User: The target is the exodeoxyribonuclease 7 small subunit from Corynebacterium nuruki.

Target sequence: MTEPTQQQTFRPLDDLSYEQARDELVEVVKILELGQMSLDESLRYWERGEELAAYCGRYLDGASKKVEEALARRDGEGQGREQGPEQGQA

Starting minibinder: SEEIFEKIKEKIRYAKSNPNPSFRAAVYAAFYLYAKYGSPNGASEAEEILELLSEDEEDEELKEFLKRMLRKIRKIIYN

Here is the predicted structure of the unmutated complex.
């Protein structure tokens, strides 16, 4: 079923990988470029785009911090099995 | 990227002539996101363009939307 994404509940940012957030941001921009939505929908998509872009920026900053924390943890615990929504490593 | 940015600026020209504020809003929102996150110098150029768009915009709700975009872009430039 091909359905235009007009009024949608966006996925929580914490559930998205960096790559997924980037892909969604590209989609948000493409949908906005079509100009086939109400002003309210444009505002909602714009706000989502802002959230995705901020998330991507925080993700990159957090990845640097998490690398530092992982190195400190490796001295005490050492773990690379359970990765959160860090910089995409695959 | 710079080539894509030039294309979106051309779309701004077409959007300005469109009488439908919903169409204009959507294209302006796409421009904002592209300029802010898709181009190294986009934020500075977007500030200039968004200011002119805001001054020219007749629809009050869209004008407020543009001013909101301006505030967010200025945070990036002046941090």
């Amino acid at each position: 079923m091909t359905e235009p994404t007009q009024q949608q509940t966006f996925r929580p940012l914490d559930d998205l990988s960096y790559e997924q957030a980037r892909d969604e941001l590209v989609e948000v921009v493409k949908i906005l470029e079509l100009g086939q939505m109400s002003l309210d929908e444009s505002l909602r998509y714009w706000e989502r785009g802002e959230e995705l872009a901020a998330y991507c920026g925080r993700y990159l900053d957090g990845a640097s911090k998490k690398v530092e924390e992982a190195l400190a943890r490796r001295d005490g615990e050492g773990q690379g099995r359970e990765q959160g929504p860090e910089q995409g490593q695959a | 990227s710079e080539e894509i940015f030039e294309k979106i600026k051309e779309k701004i020209r077409y959007a300005k002539s469109n009488p439908n504020p919903s169409f204009r809003a959507a294209v302006y929102a796409a421009f904002y996101l592209y300029a802010k996150y898709g181009s190294p110098n986009g934020a500075s150029e977007a500030e200039e363009i968004l200011e002119l768009l805001s001054e020219d915009e007749e629809d009050e709700e869209l004008k407020e939307f543009l001013k909101r975009m301006l505030r967010k872009i200025r945070k990036i430039i002046y941090n």

Model: All structures and binding effects discussed here are computed, not measured.

User: Does the A26N variant gain or lose affinity compared with the starting design?

Model: It is predicted to gain affinity, and becomes the template for further mutations. Ala26, in the binder's second helix, lies against the target's Leu32 and Gly35. Asn26 keeps that fit and also reaches Met37 in a target loop, hydrogen bonding to its backbone. A short amide seems well suited to this exposed stretch of main chain.

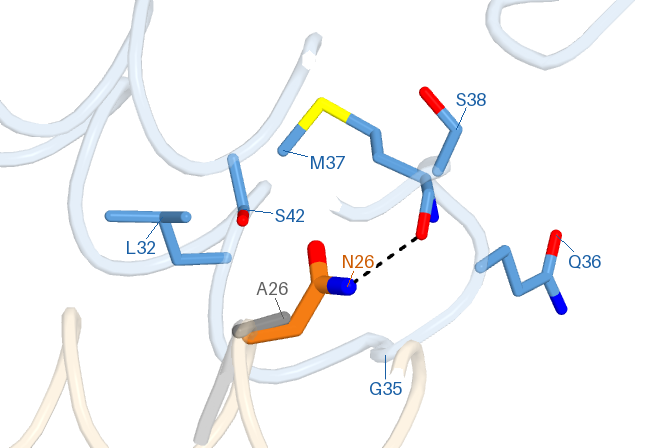
A26N near the target's Leu32, Gly35 and Met37, with the old side chain gray, the new one orange and target residues blue. These views use one predicted model apiece and draw its polar contacts as dashes; some don't hold up in repeat predictions, and the text doesn't count them.

User: Is the N26Q variant worth pursuing for binding?

Model: No, it is predicted to bind far worse, with no reliable placement on the target. Glutamine offers the same amide one carbon farther out, probably too far to nestle against the target's Leu32 and Gly35 while bonding to Met37. Asn26 stays.

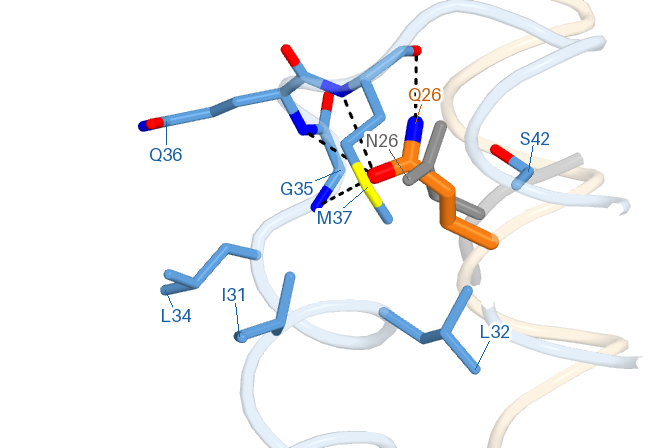
N26Q beside the target's Leu32, Gly35 and Met37.

User: Would the Y37K variant lose grip on the target?

Model: Yes, its modelled grip loosens. The binder's Tyr37, in the second helix, rests on the target's Ala53 and hydrogen bonds to Glu50. Lys37 gives up both and only grazes Leu25. A flexible, charged side chain seems a poor match for this largely nonpolar patch, so the template keeps tyrosine.

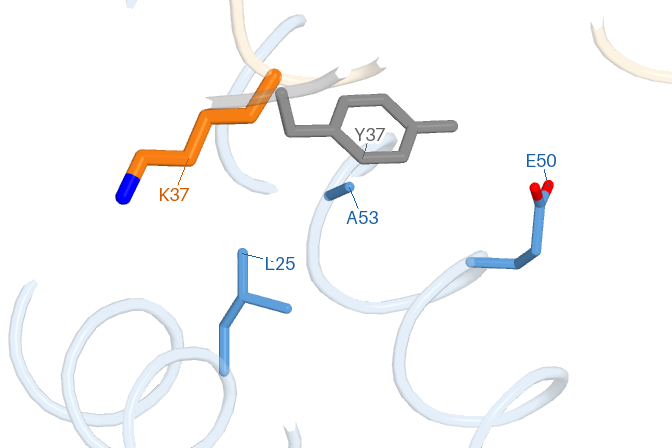
Y37K with the target's Leu25, Glu50 and Ala53.

User: Is the binder worse after A29V than the template is?

Model: Yes, far worse in the prediction, and no dependable complex emerges. The binder's Ala29 tucks its methyl group against the target's Leu32 and Trp46. There is probably no room for a branched valine, which also suits a helix less well.

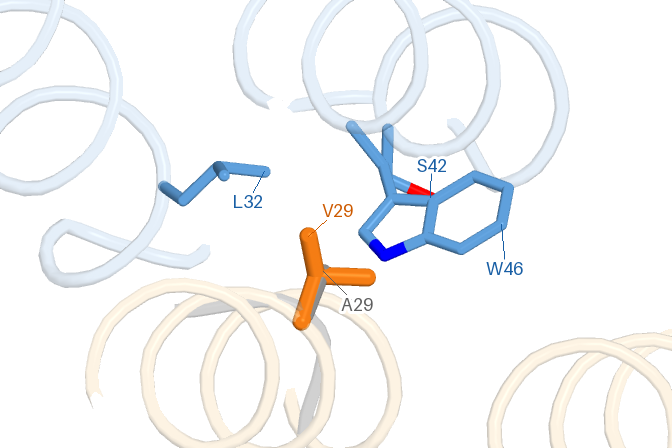
A29V laid onto the template's pose, near the target's Leu32, Ser42 and Trp46.

User: Does Y32R gain or lose affinity relative to the template?

Model: It loses a great deal of predicted affinity, and its position on the target becomes uncertain. The binder's Tyr32 lies against the target's Trp46 and Glu50, hydrogen bonding to the latter. Arginine could in principle pair with that glutamate, but apparently cannot replace a rigid ring that both covers the tryptophan and positions a hydroxyl.

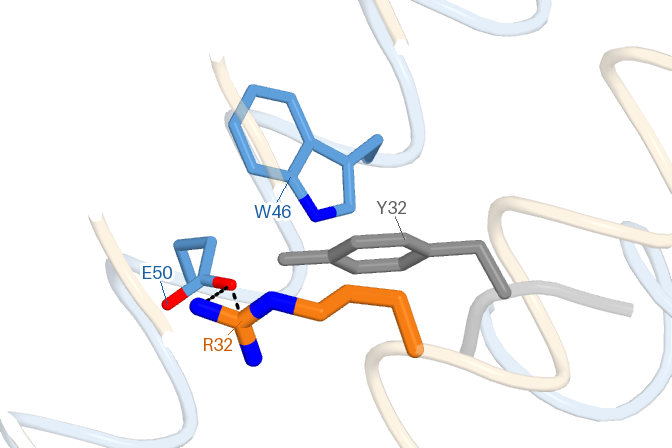
Y32R next to the target's Trp46 and Glu50.

User: Is a variant combining S22F, A30K and L33M worth pursuing?

Model: No, computed binding is much worse, without a trustworthy docked structure. All three sit in the binder's second helix, where Ser22 meets the target's Ser38, Ala30 meets Leu32 and Glu33, and Leu33 meets Val29, Trp46 and Gly49. The mutations add bulk, charge and flexibility along this face, but their effects cannot be separated.

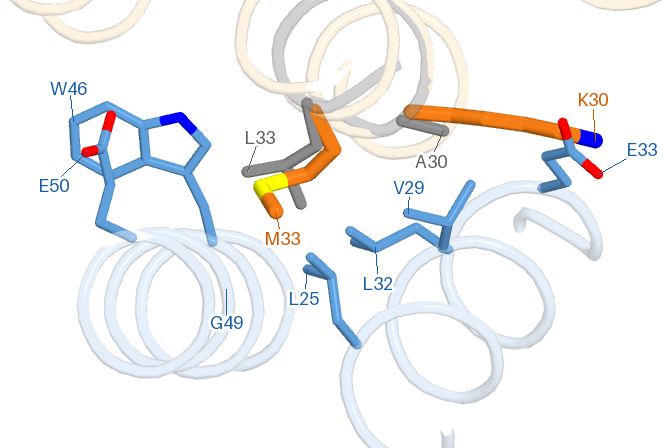
L33M and A30K laid onto the template's pose, near the target's Val29, Leu32, Glu33 and Trp46.

User: Would F65M loosen the binder's grip?

Model: Yes, a looser grip is expected. Phe65, in the binder's fourth helix, covers the target's Ser42, Leu43 and Trp46. Met65 still reaches the leucine and tryptophan but loses Ser42. The broad ring likely fills this surface better than a thin chain, and it is retained.

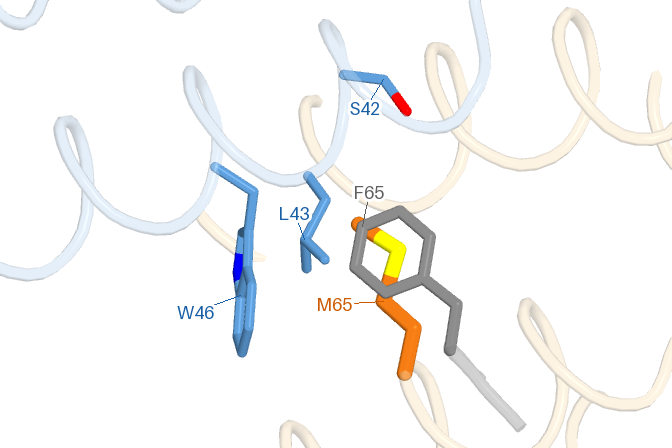
F65M against the target's Ser42, Leu43 and Trp46.

User: Does N41G make a worse binder than the template?

Model: No, it is predicted to bind better, and the template now carries Gly41. This position is in the binder's third helix, and neither asparagine nor glycine makes lasting contact with the target. The contacts do not explain the gain, though an effect on the binder's own shape is possible.

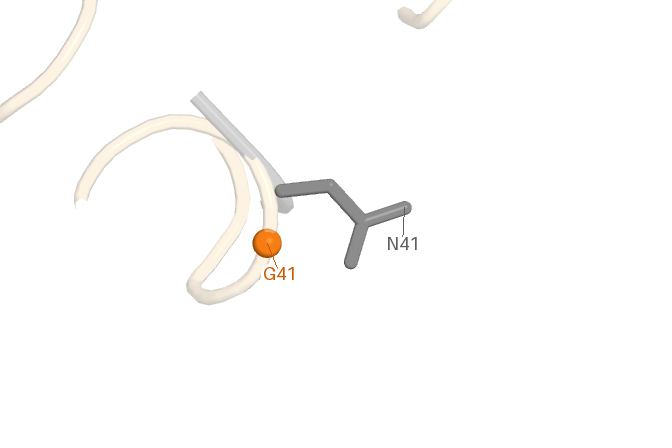
N41G, with no target residue close enough to be drawn.

User: Do I8Q, K11P and S22E together gain or lose affinity?

Model: They lose heavily in predicted affinity, leaving no credible binding arrangement. In the binder's first helix, Ile8 brushes the target's Glu33 and Lys11 forms a salt bridge with it. The binder's Ser22 touches the target's Ser38 and hydrogen bonds to the Leu39 backbone. Proline removes the bridging charge and may disrupt the helix, but either other mutation could contribute.

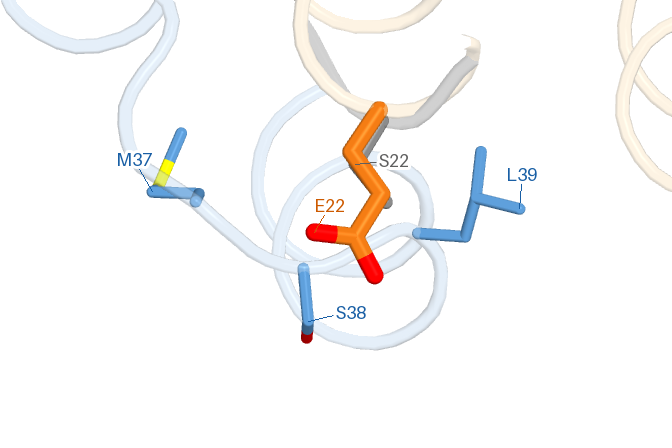
S22E near the target's Met37, Ser38 and Leu39.

User: Is E61K worth pursuing for binding?

Model: Yes, it binds better in the prediction and joins the template. Glu61, in the binder's fourth helix, only skims the target's Leu39. Lys61 lays its hydrocarbon stem against that leucine and forms a salt bridge with Asp40. Reversing the charge plausibly turns repulsion from the aspartate into attraction.

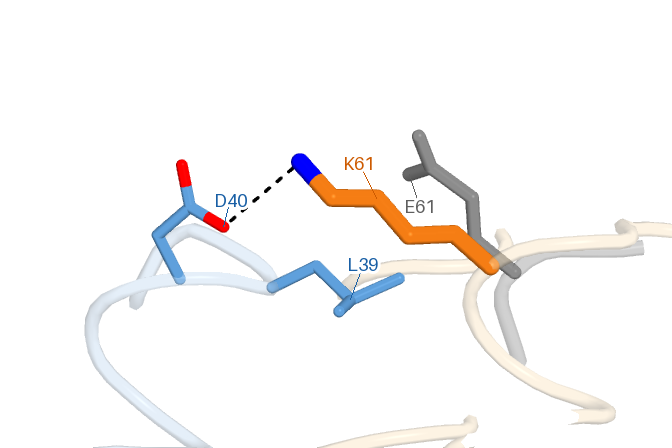
E61K beside the target's Leu39 and Asp40.

User: If L62I were made, would the binder lose grip?

Model: Yes, its predicted grip loosens greatly. In the fourth helix, Ile62 sits more fully against the target's Leu39 than Leu62 does, but neighboring contacts disappear. The binder's Ala25 leaves Leu39, Lys61 loses its salt bridge to Asp40, and Phe65 leaves Ser42. Branching close to the backbone may shift this part of the interface, so Leu62 stays.

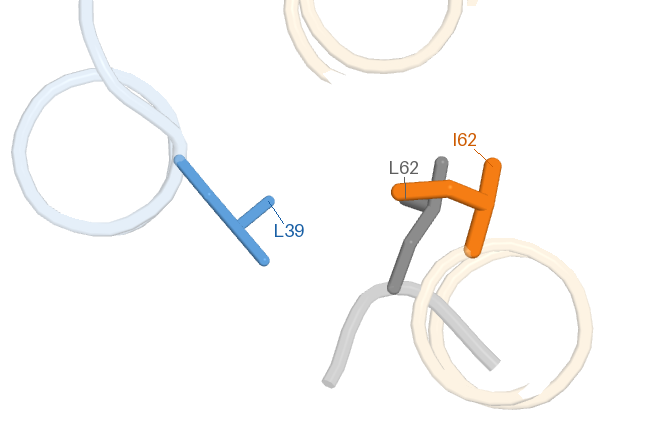
L62I next to the target's Leu39.

User: Is the binder worse after D59T, L62N and K72A?

Model: Yes, it is computed to be far worse, with no convincing position on the target. The binder's Asp59, in a loop, and Leu62 lightly touch the target's Leu39, while Lys72 in the fourth helix rests on Trp46. A polar residue at 62 is a suspect, since even isoleucine fares badly there, but this variant cannot single it out.

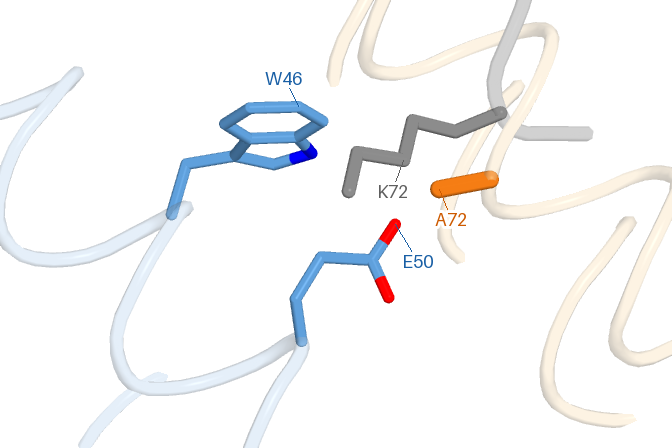
K72A laid onto the template's pose, near the target's Trp46 and Glu50.

User: Does the variant with E2D, Y37L and K72A gain or lose affinity?

Model: It gains predicted affinity, and all three mutations enter the template. The binder's position 2 has no stable target contact either way. Tyr37 by now touches the target's Leu25, Ala53 and Cys56, of which Leu37 keeps only Leu25. Ala72 still meets Trp46, as Lys72 does.

Elsewhere, the binder's Tyr34 settles against the target's Glu33 and hydrogen bonds to it, while the binder's Leu33 leaves Trp46. That rearrangement may help, but no single mutation can be credited. K72A is evidently tolerable in this company.

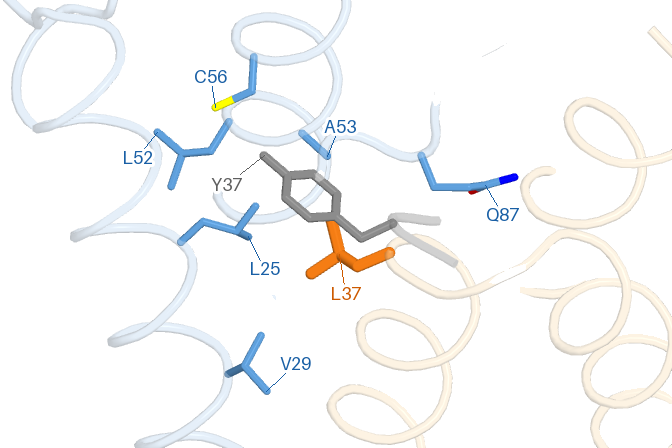
Y37L with the target's Leu25, Ala53 and Cys56.

User: Is S22D worth pursuing?

Model: Not for binding, which is predicted to be about unchanged, so Ser22 stays. Asp22 likewise touches the target's Ser38 and hydrogen bonds to the Leu39 backbone. Either short polar side chain seems able to do this job.

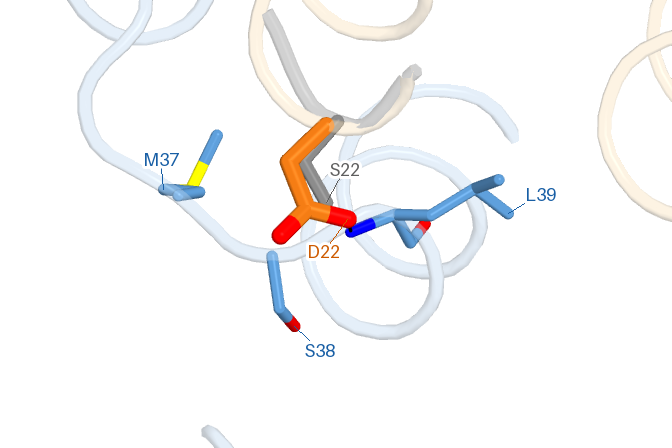
S22D near the target's Met37, Ser38 and Leu39.

User: Would F23Y, K61F and L62I together loosen the grip?

Model: Yes, the modelled grip is far looser. The binder's Tyr23 lies on the target's Gly35 just as Phe23 does. Phe61 touches Leu39 and Leu43 but forfeits the salt bridge to Asp40, and Ile62 loses the light contact with Leu39.

Other binder contacts shift too. Lys11 bonds to the target's Glu33 backbone, while Tyr34 loses its bond to Glu33. Ser22 trades Ser38 for Leu39, and Leu33 trades Val29 for Trp46. L62I is harmful alone and the lost charge pair may add to that, though their shares are unknown.

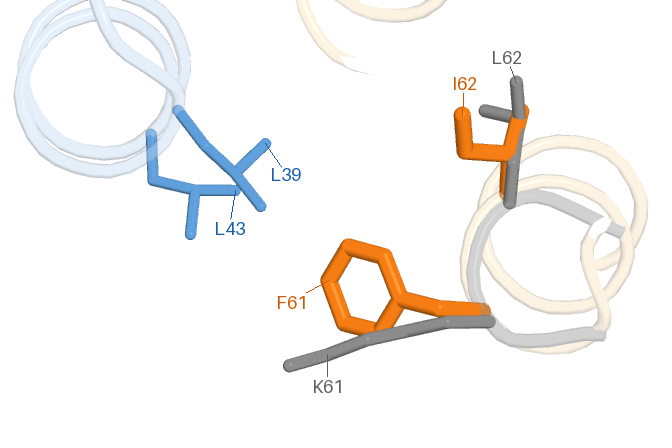
K61F and L62I near the target's Leu39 and Leu43, with the old binder laid onto the new pose.

User: Is the binder worse after A30W?

Model: No, it is expected to bind about the same, and the template keeps Ala30. Trp30 retains alanine's contacts with the target's Leu32 and Glu33 and adds Val29, while the binder's Lys11 gains a hydrogen bond to the Glu33 backbone. However, the binder's Tyr34 loses its hold on Val29 and Glu33, so gains and losses appear to cancel.

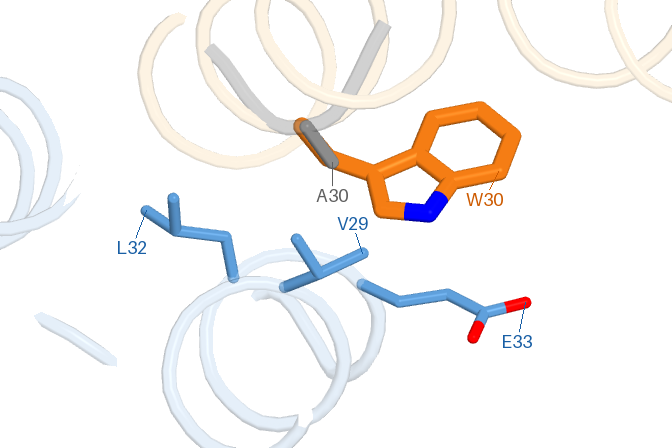
A30W against the target's Val29, Leu32 and Glu33.

User: Does K61R gain or lose affinity?

Model: Neither; predicted affinity is essentially conserved, and Lys61 remains. Arg61 also lies along the target's Leu39 and forms a salt bridge with Asp40. What seems to matter is a long side chain ending in a positive charge.

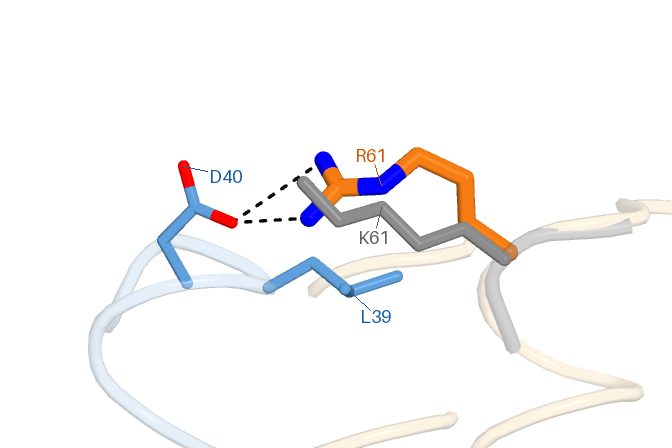
K61R beside the target's Leu39 and Asp40.

User: Which design is best overall, and what does this target want from a binder?

Model: The best carries E2D, A26N, Y37L, N41G, E61K and K72A. It is predicted to bind far better than the starting design, with a confidently modelled interface.

Its sequence is: SDEIFEKIKEKIRYAKSNPNPSFRANVYAAFYLYAKLGSPGGASEAEEILELLSEDEEDEKLKEFLKRMLRAIRKIIYN

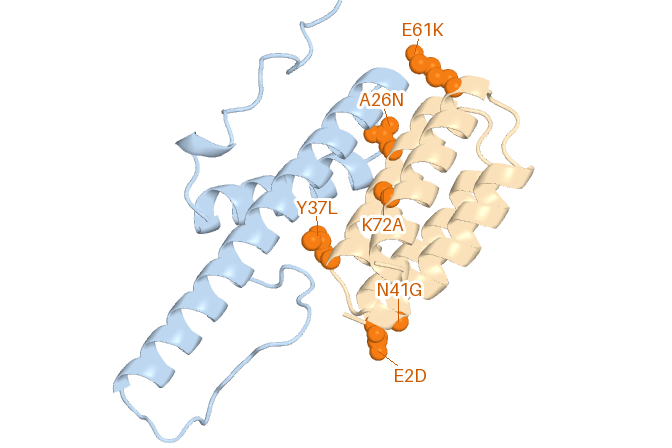
The whole final complex, with the target pale blue, the binder pale orange and side chains that differ from the start as orange spheres.

The predictions favor a close nonpolar fit around the target's Leu32 and Trp46, supplied mainly by the binder's second and fourth helices. That means a small Ala29 and aromatic rings at Tyr32 and Phe65, with Met69 and Ala72 also meeting the tryptophan. Nearby, the binder's Leu33 covers the target's Val29 and Gly49, and Leu37 reaches Leu25.

Along the target's loop and the following helix, they favor short polar side chains that bond to backbone: Asn26 for Met37, and serine or aspartate at 22 for Leu39. Lysine or arginine at 61 suits the target's Asp40. The best model meets other target acids similarly, pairing the binder's Lys11 with Glu33, Lys36 with Glu50 and Arg68 with Glu47, while Tyr32 and Tyr34 hydrogen bond to Glu50 and Glu33, respectively. Gly41 is also favored, without any direct contact to explain why.

The predictions argue against lengthening Asn26, enlarging Ala29 to valine, replacing the rings at 32 or 65 with flexible chains, putting lysine at 37 or glutamate at 61, and swapping Leu62 for isoleucine. Extra contact, as with Trp30 or Ile62, brings no predicted gain here when neighboring residues lose theirs.